# Nanobody variants against a SnoaL-like domain-containing protein

The target is a SnoaL-like domain-containing protein from Nocardioidaceae.

Target sequence: MQRTGVTADLEGFDQVYRHHVDRVVDGDLPAVLSDMADGSVPQVFVGVETPRGAVDGFDIRSVSLDGDRAVGECVYTTAGASIGLRSGWSHDGSTWKADRLENFQP

Starting nanobody, numbered sequentially: QVKLEESGGGSVQTGGSLRLTCAASGRTSSIDYMGWFRQAPGKEREFVSGISWSTGSTGYADSVKGRFTISRDNAKNTVDLQMNSLKPEDTAIYYCAAIDPRNTYLSDVIWAYWGQGTQVTVSS

Predicted structure:
Amino acid sequence: MQRTGVTADLEGFDQVYRHHVDRVVDGDLPAVLSDMADGSVPQVFVGVETPRGAVDGFDIRSVSLDGDRAVGECVYTTAGASIGLRSGWSHDGSTWKADRLENFQP
Amino acid sequence: QVKLEESGGGSVQTGGSLRLTCAASGRTSSIDYMGWFRQAPGKEREFVSGISWSTGSTGYADSVKGRFTISRDNAKNTVDLQMNSLKPEDTAIYYCAAIDPRNTYLSDVIWAYWGQGTQVTVSS
Repeated sequence: MQRTGVTADLEGFDQVYRHHVDRVVDGDLPAVLSDMADGSVPQVFVGVETPRGAVDGFDIRSVSLDGDRAVGECVYTTAGASIGLRSGWSHDGSTWKADRLENFQP
Repeated sequence: QVKLEESGGGSVQTGGSLRLTCAASGRTSSIDYMGWFRQAPGKEREFVSGISWSTGSTGYADSVKGRFTISRDNAKNTVDLQMNSLKPEDTAIYYCAAIDPRNTYLSDVIWAYWGQGTQVTVSS
């Protein structure tokens, strides 16, 4: 949750995150990886379970902002299983990039 | 099993170009995504570019956007990385990698197949 500011100070994180989620749902892995900060892949995935195969649905549980940092939480449904993914994002003055990733229990 | 072999590495001056090729062989029908990673001395391996085998969708690290272009040739089972406007910061061992969608284990599971690497050196 949610938090303070109705919209991002630095423009459009809600939209950026939704586009990121759409890319995950579409299985467009190259585009998903383009959302990740330079140098974070593949290390950011260590210890993290990610959706594999067709994604049947998603549920964005939380989007929160604090200055130039943001967190998105989404549950993805694949073949009868659910995977909660929490991603941390930073704004570098030009764009938002994900630099942290962890699972959460949906 | 899938085998990946890189070629096209070498030495070039700043501003130069190189084209890397990754050839896939073996049970290539299981490949969904291929990509390039690089590792500079003393640094961790990092994503450079990737391409979807089926759709041709591409992705790039910000540090290479506009200078590098990834492409595929499904008939030859190859993926190329055209590297233009090379900088000393691009010096690294470049690795081709591929994803086996059947593998769901953690960590390096996303990139299940790796080549041996090819050295790219960009001098001032």

All structures and effects described here are model predictions, and none has been checked by experiment.

## G to Y at position 50, G to K at position 59, R to P at position 102

Together, these changes probably impair binding severely. The binder's CDR2 glycines lie beside target P30, and R102 in CDR3 grazes target R52. The variant has no reliable pose. Large side chains may not fit where the glycines sit, or proline may distort CDR3.

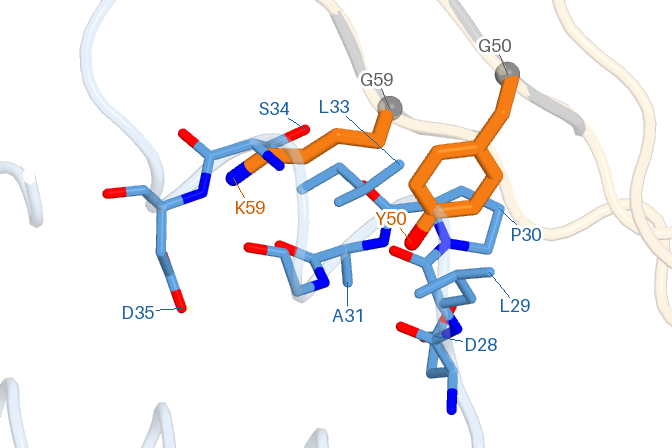
G to Y at position 50 and G to K at position 59 near target P30 and S34, with old side chains gray, new ones orange and target residues blue. In every panel, a dashed line is a polar contact in that particular model; the text follows the consensus of the predictions, so the two can differ.

## S to R at position 57, L to P at position 106

This pair appears to impair binding greatly. In the starting design, S57 in CDR2 hydrogen-bonds to target D28, and L106 in CDR3 brushes target V48. Although arginine could in principle pair with D28, no credible complex emerges.

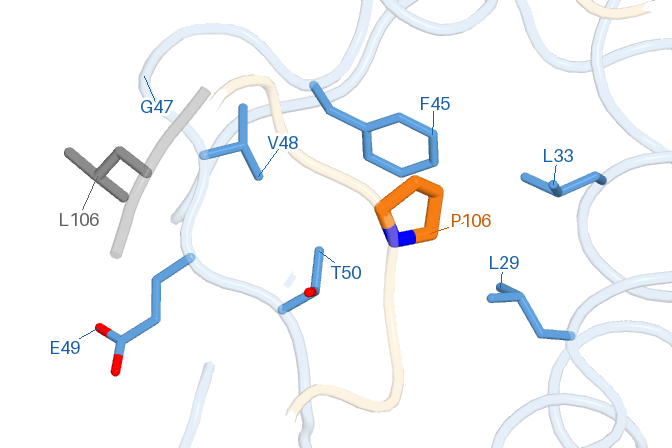
L to P at position 106, overlaid on the earlier pose near target V48 and E49.

## Y to V at position 33, L to Y at position 106, A to D at position 112

Given these changes, the variant is expected to bind far better than the starting design, and it becomes the running best. In CDR1, V33 keeps the packing on target L29 and P30 but gives up a hydrogen bond to the target's G27 backbone. Y106 lies against target E49, whereas leucine only brushed V48. Position 112 in CDR3 has no stable contact before or after. The broader aromatic ring may help, but no change is isolated.

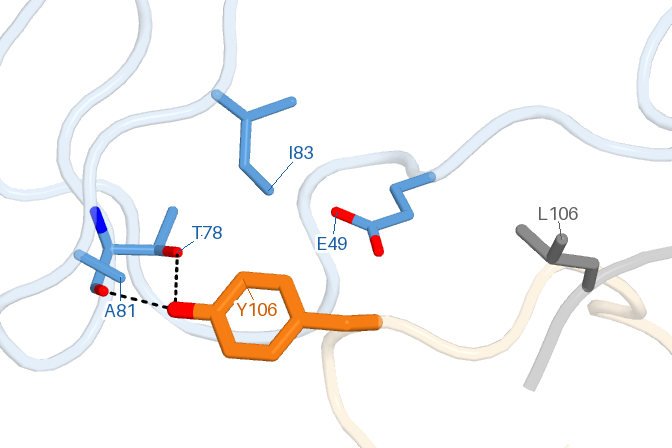
L to Y at position 106 with target E49, T78, A81 and I83, the old binder overlaid on the new pose.

## S to E at position 107, D to G at position 112

These CDR3 changes probably weaken binding sharply, leaving no dependable pose. S107 lies near target V48 and E49, where glutamate could meet charge repulsion. D112 has no lasting contact to lose, but glycine might loosen the loop.

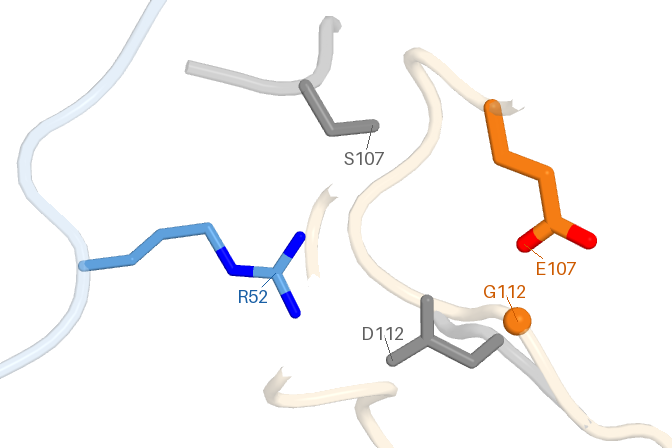
S to E at position 107 and D to G at position 112 near target R52.

## G to I at position 59, I to Y at position 99

This combination appears to harm binding badly. G59 skims target P30 and S34, while I99 in CDR3 skims target L29 and R52. Both replacements add bulk where room may be limited, and the variant cannot be placed with confidence.

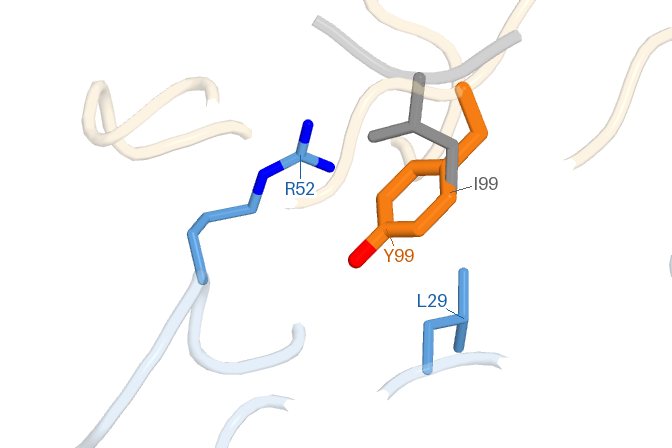
I to Y at position 99 beside target L29 and R52.

## I to L at position 51, Y to H at position 106, D to R at position 108

With these changes, predicted binding falls far short of the running best, and the pose is unresolved. I51 in CDR2 lies near target P30, and D108 in CDR3 near target V46 and G47. Histidine offers less surface than the tyrosine resting on target E49, and arginine reverses a charge. Either could contribute.

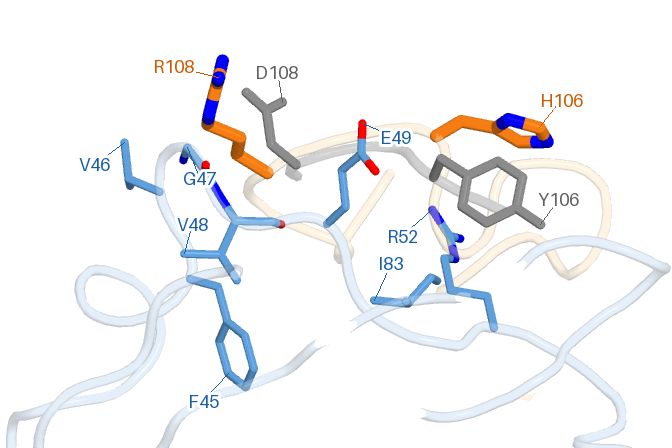
Y to H at position 106 and D to R at position 108 near target G47, E49 and R52.

## G to F at position 59, Y to L at position 106, D to W at position 112

This set probably impairs binding heavily, with no trustworthy pose. It puts a ring beside target P30 and S34, removes the tyrosine from target E49 and replaces an acid with a bulky aromatic. Their separate costs are unknown.

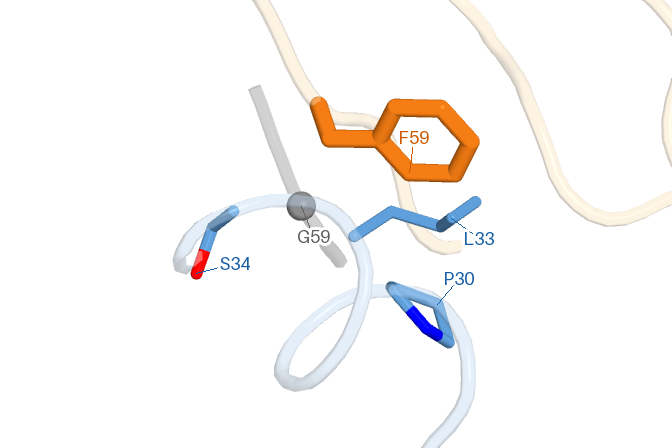
G to F at position 59 beside target P30, L33 and S34.

## G to S at position 59, Y to N at position 105

These changes appear to damage binding greatly, and no convincing complex forms. In the running best, Y105 in CDR3 rests on target R52, a flat partner that suits an aromatic ring. Asparagine may not replace that packing, or even serine may be unwelcome at position 59.

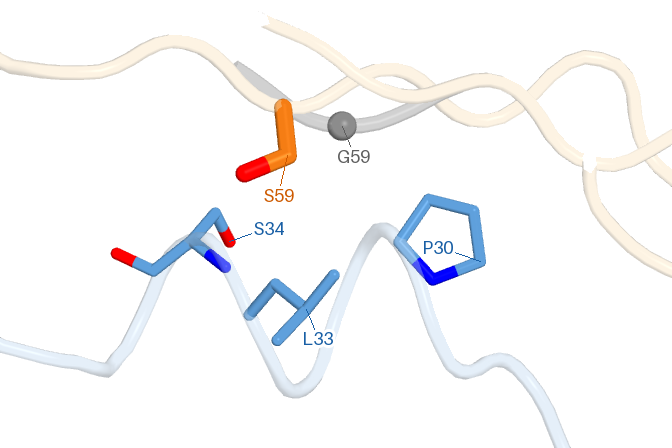
G to S at position 59 beside target P30, L33 and S34.

## I to L at position 110, W to F at position 111

Given these CDR3 changes, the variant is expected to surpass the running best in binding, and both are carried forward. I110 packed against target F45, whereas L110 also reaches target L29 and L33. F111 keeps tryptophan's contact with L33. The reshaped pair seems to fit this hydrophobic patch better.

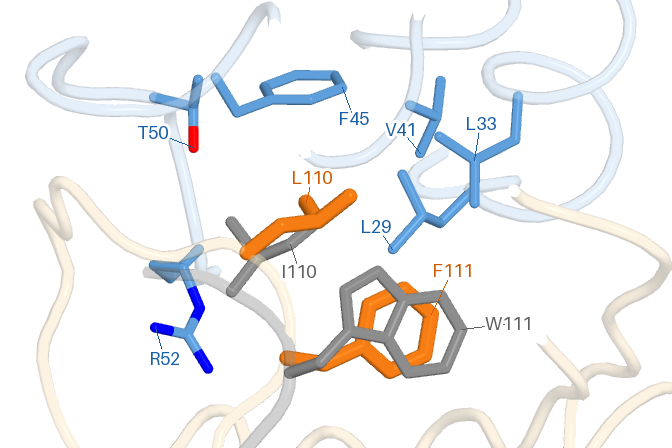
I to L at position 110 and W to F at position 111 against target L29, L33 and F45.

## S to G at position 52, D to V at position 108, L to N at position 110

These changes probably impair binding. Position 52 in CDR2 only grazes target P30 either way. V108 trades a backbone hydrogen bond with target G47 for one with target R52. Polar N110 leaves the patch formed by target L29, L33 and F45, a plausible cost even though binder V109 now packs on F45.

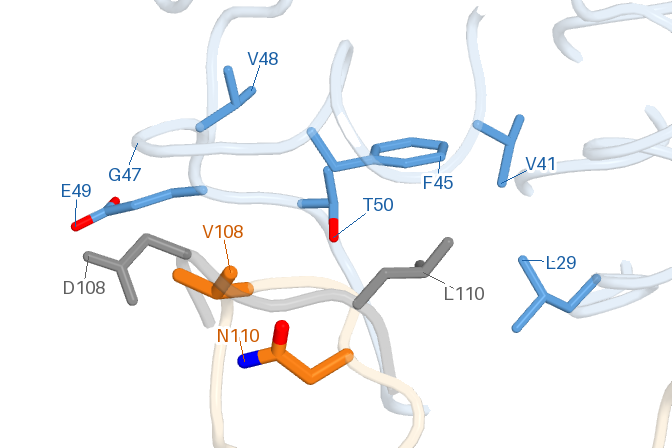
D to V at position 108 and L to N at position 110 near target L29, F45 and G47.

## D to N at position 100, F to V at position 111, D to Y at position 112

This CDR3 trio appears to weaken binding. The running best holds target R52 through D100's backbone and a salt bridge from D112. Both links disappear, as does F111's packing on target L33. Y112 finds target V41 and P42, but the pose shifts and framework F47 loses its backbone hydrogen bond with V41.

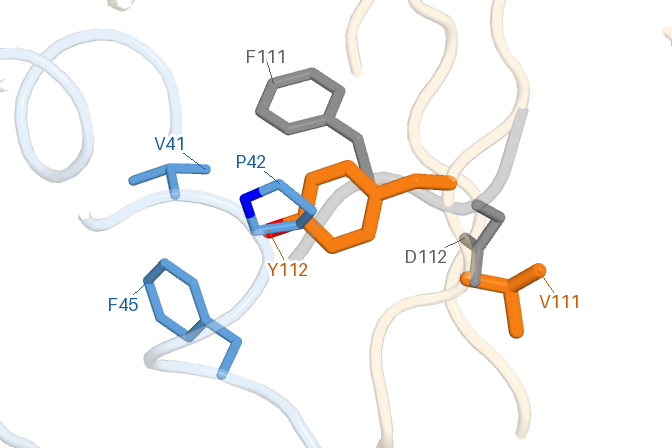
D to Y at position 112 and F to V at position 111 near target V41, P42 and F45, the old binder overlaid on the new pose.

## S to F at position 107, D to V at position 108

With this pair, the variant is expected to bind about as well as the running best, which stays in place. F107, like serine, touches target V48 and R52 only lightly. V108 loses the packing and backbone hydrogen bond with target G47, suggesting that these contacts are dispensable.

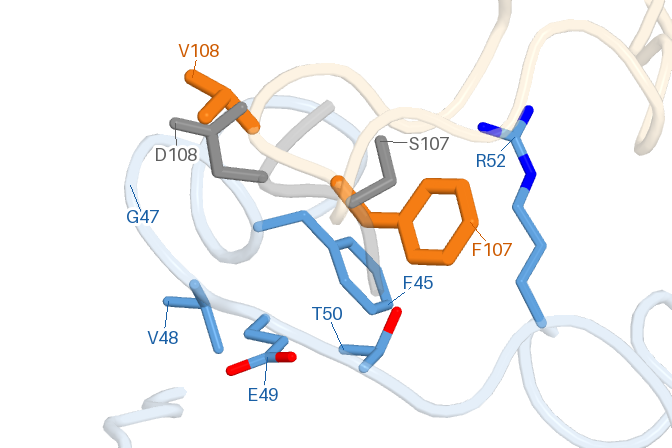
D to V at position 108 and S to F at position 107 along target G47, V48 and R52.

## G to R at position 59, D to H at position 108, D to W at position 112

These changes probably reduce binding. R59 packs on target P30 and A31 but approaches the like-charged target R23. H108 moves from target G47 to T50 and R52. W112 exchanges the R52 salt bridge for packing on target L33, V41, P42 and F45. The pose shifts, and lost framework contacts with target V41, P42 and Q43 may outweigh the gains.

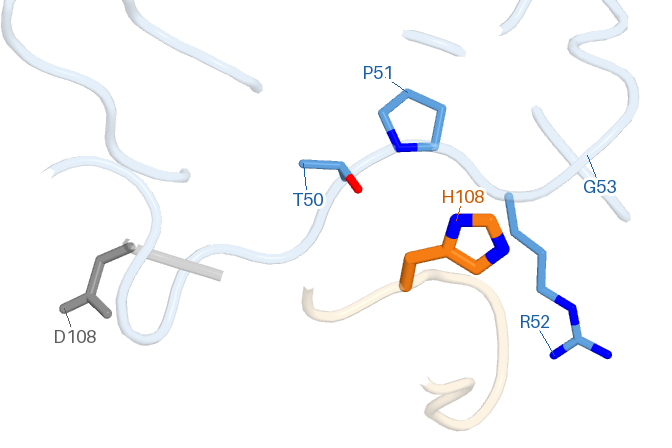
D to H at position 108 beside target T50 and R52, the old binder overlaid on the new pose.

## G to W at position 59, Y to E at position 106

This pair appears to impair binding severely. W59 hydrogen-bonds to the backbone of target P30 and packs on P30, L33 and S34. However, binder S57 and Y60 lose their hydrogen bonds to target D28 and S34, suggesting that the ring displaces its neighbors. E106 loses tyrosine's light contact with target R52.

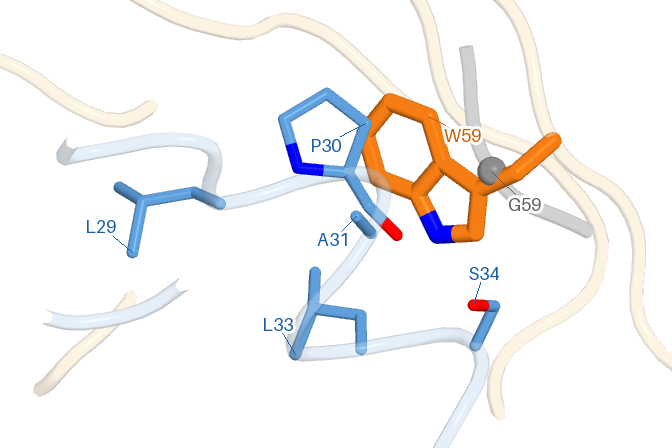
G to W at position 59 against target P30, L33 and S34.

## S to R at position 54, I to V at position 99

Given these changes, the variant is expected to bind better than the running best, and it takes over. Position 54 in CDR2 has no stable contact with either side chain. V99 withdraws from packing on target L29, while binder F111 gains that contact. Valine may make room for the ring, though the contacts do not settle the cause.

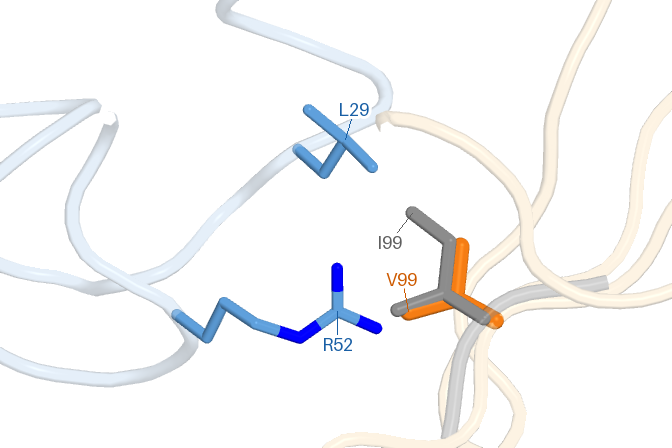
I to V at position 99 beside target L29 and R52.

## G to W at position 50, Y to W at position 105, L to E at position 110

These changes probably impair binding drastically, leaving no reliable pose. Tryptophan adds bulk at position 50, beside target P30, and at position 105, where tyrosine rests on target A79. Glutamate puts a charge where leucine covers target L29 and F45, a poor chemical match.

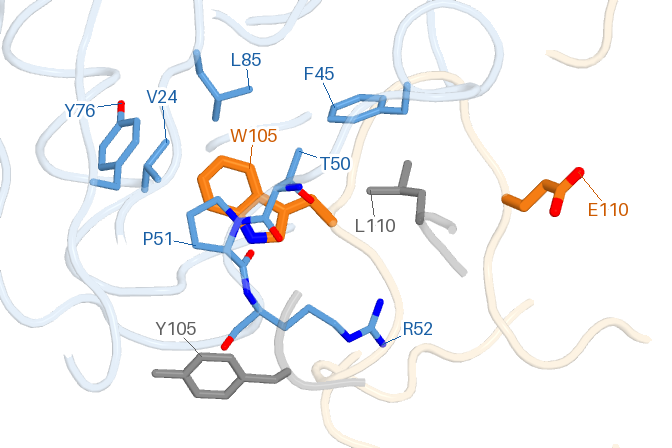
Y to W at position 105 and L to E at position 110, overlaid on the earlier pose near target F45, R52 and Y76.

## What the predictions favor

The best design overall carries V33, R54, V99, Y106, L110, F111 and D112. It has a confidently modelled interface and is predicted to bind far better than the starting nanobody.

Final sequence: QVKLEESGGGSVQTGGSLRLTCAASGRTSSIDVMGWFRQAPGKEREFVSGISWRTGSTGYADSVKGRFTISRDNAKNTVDLQMNSLKPEDTAIYYCAAVDPRNTYYSDVLFDYWGQGTQVTVSS

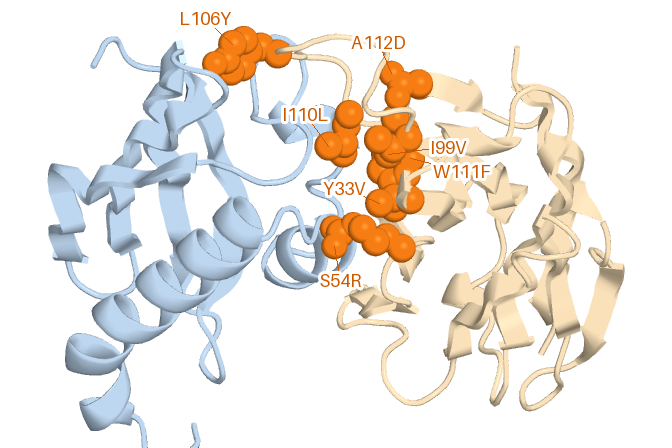
The final complex, with the target pale blue, the binder pale orange and changed side chains as orange spheres.

The predictions favor hydrophobic cover for the target's L29, P30, L33 and F45, supplied by binder V33, L110 and F111. Framework aromatics F37 and F47 cover target V41 and P42. Around these, binder S57, Y60 and S63 hydrogen-bond to target D28, S34 and D38, and D62 pairs with target K97.

Target R52 suits an acid at binder position 112, along with hydrogen bonds from S107 and the backbones of D100 and V109. Tyrosines at binder positions 105 and 106 cover target A79, T78, A81 and I83, with Y106 also hydrogen-bonding to the target backbone.

The predictions argue against replacing the binder's glycines at 50 and 59, putting a polar residue at 110, or gaining aromatic packing at 112 at the expense of framework contacts. Because every variant combines changes, these preferences remain inferences.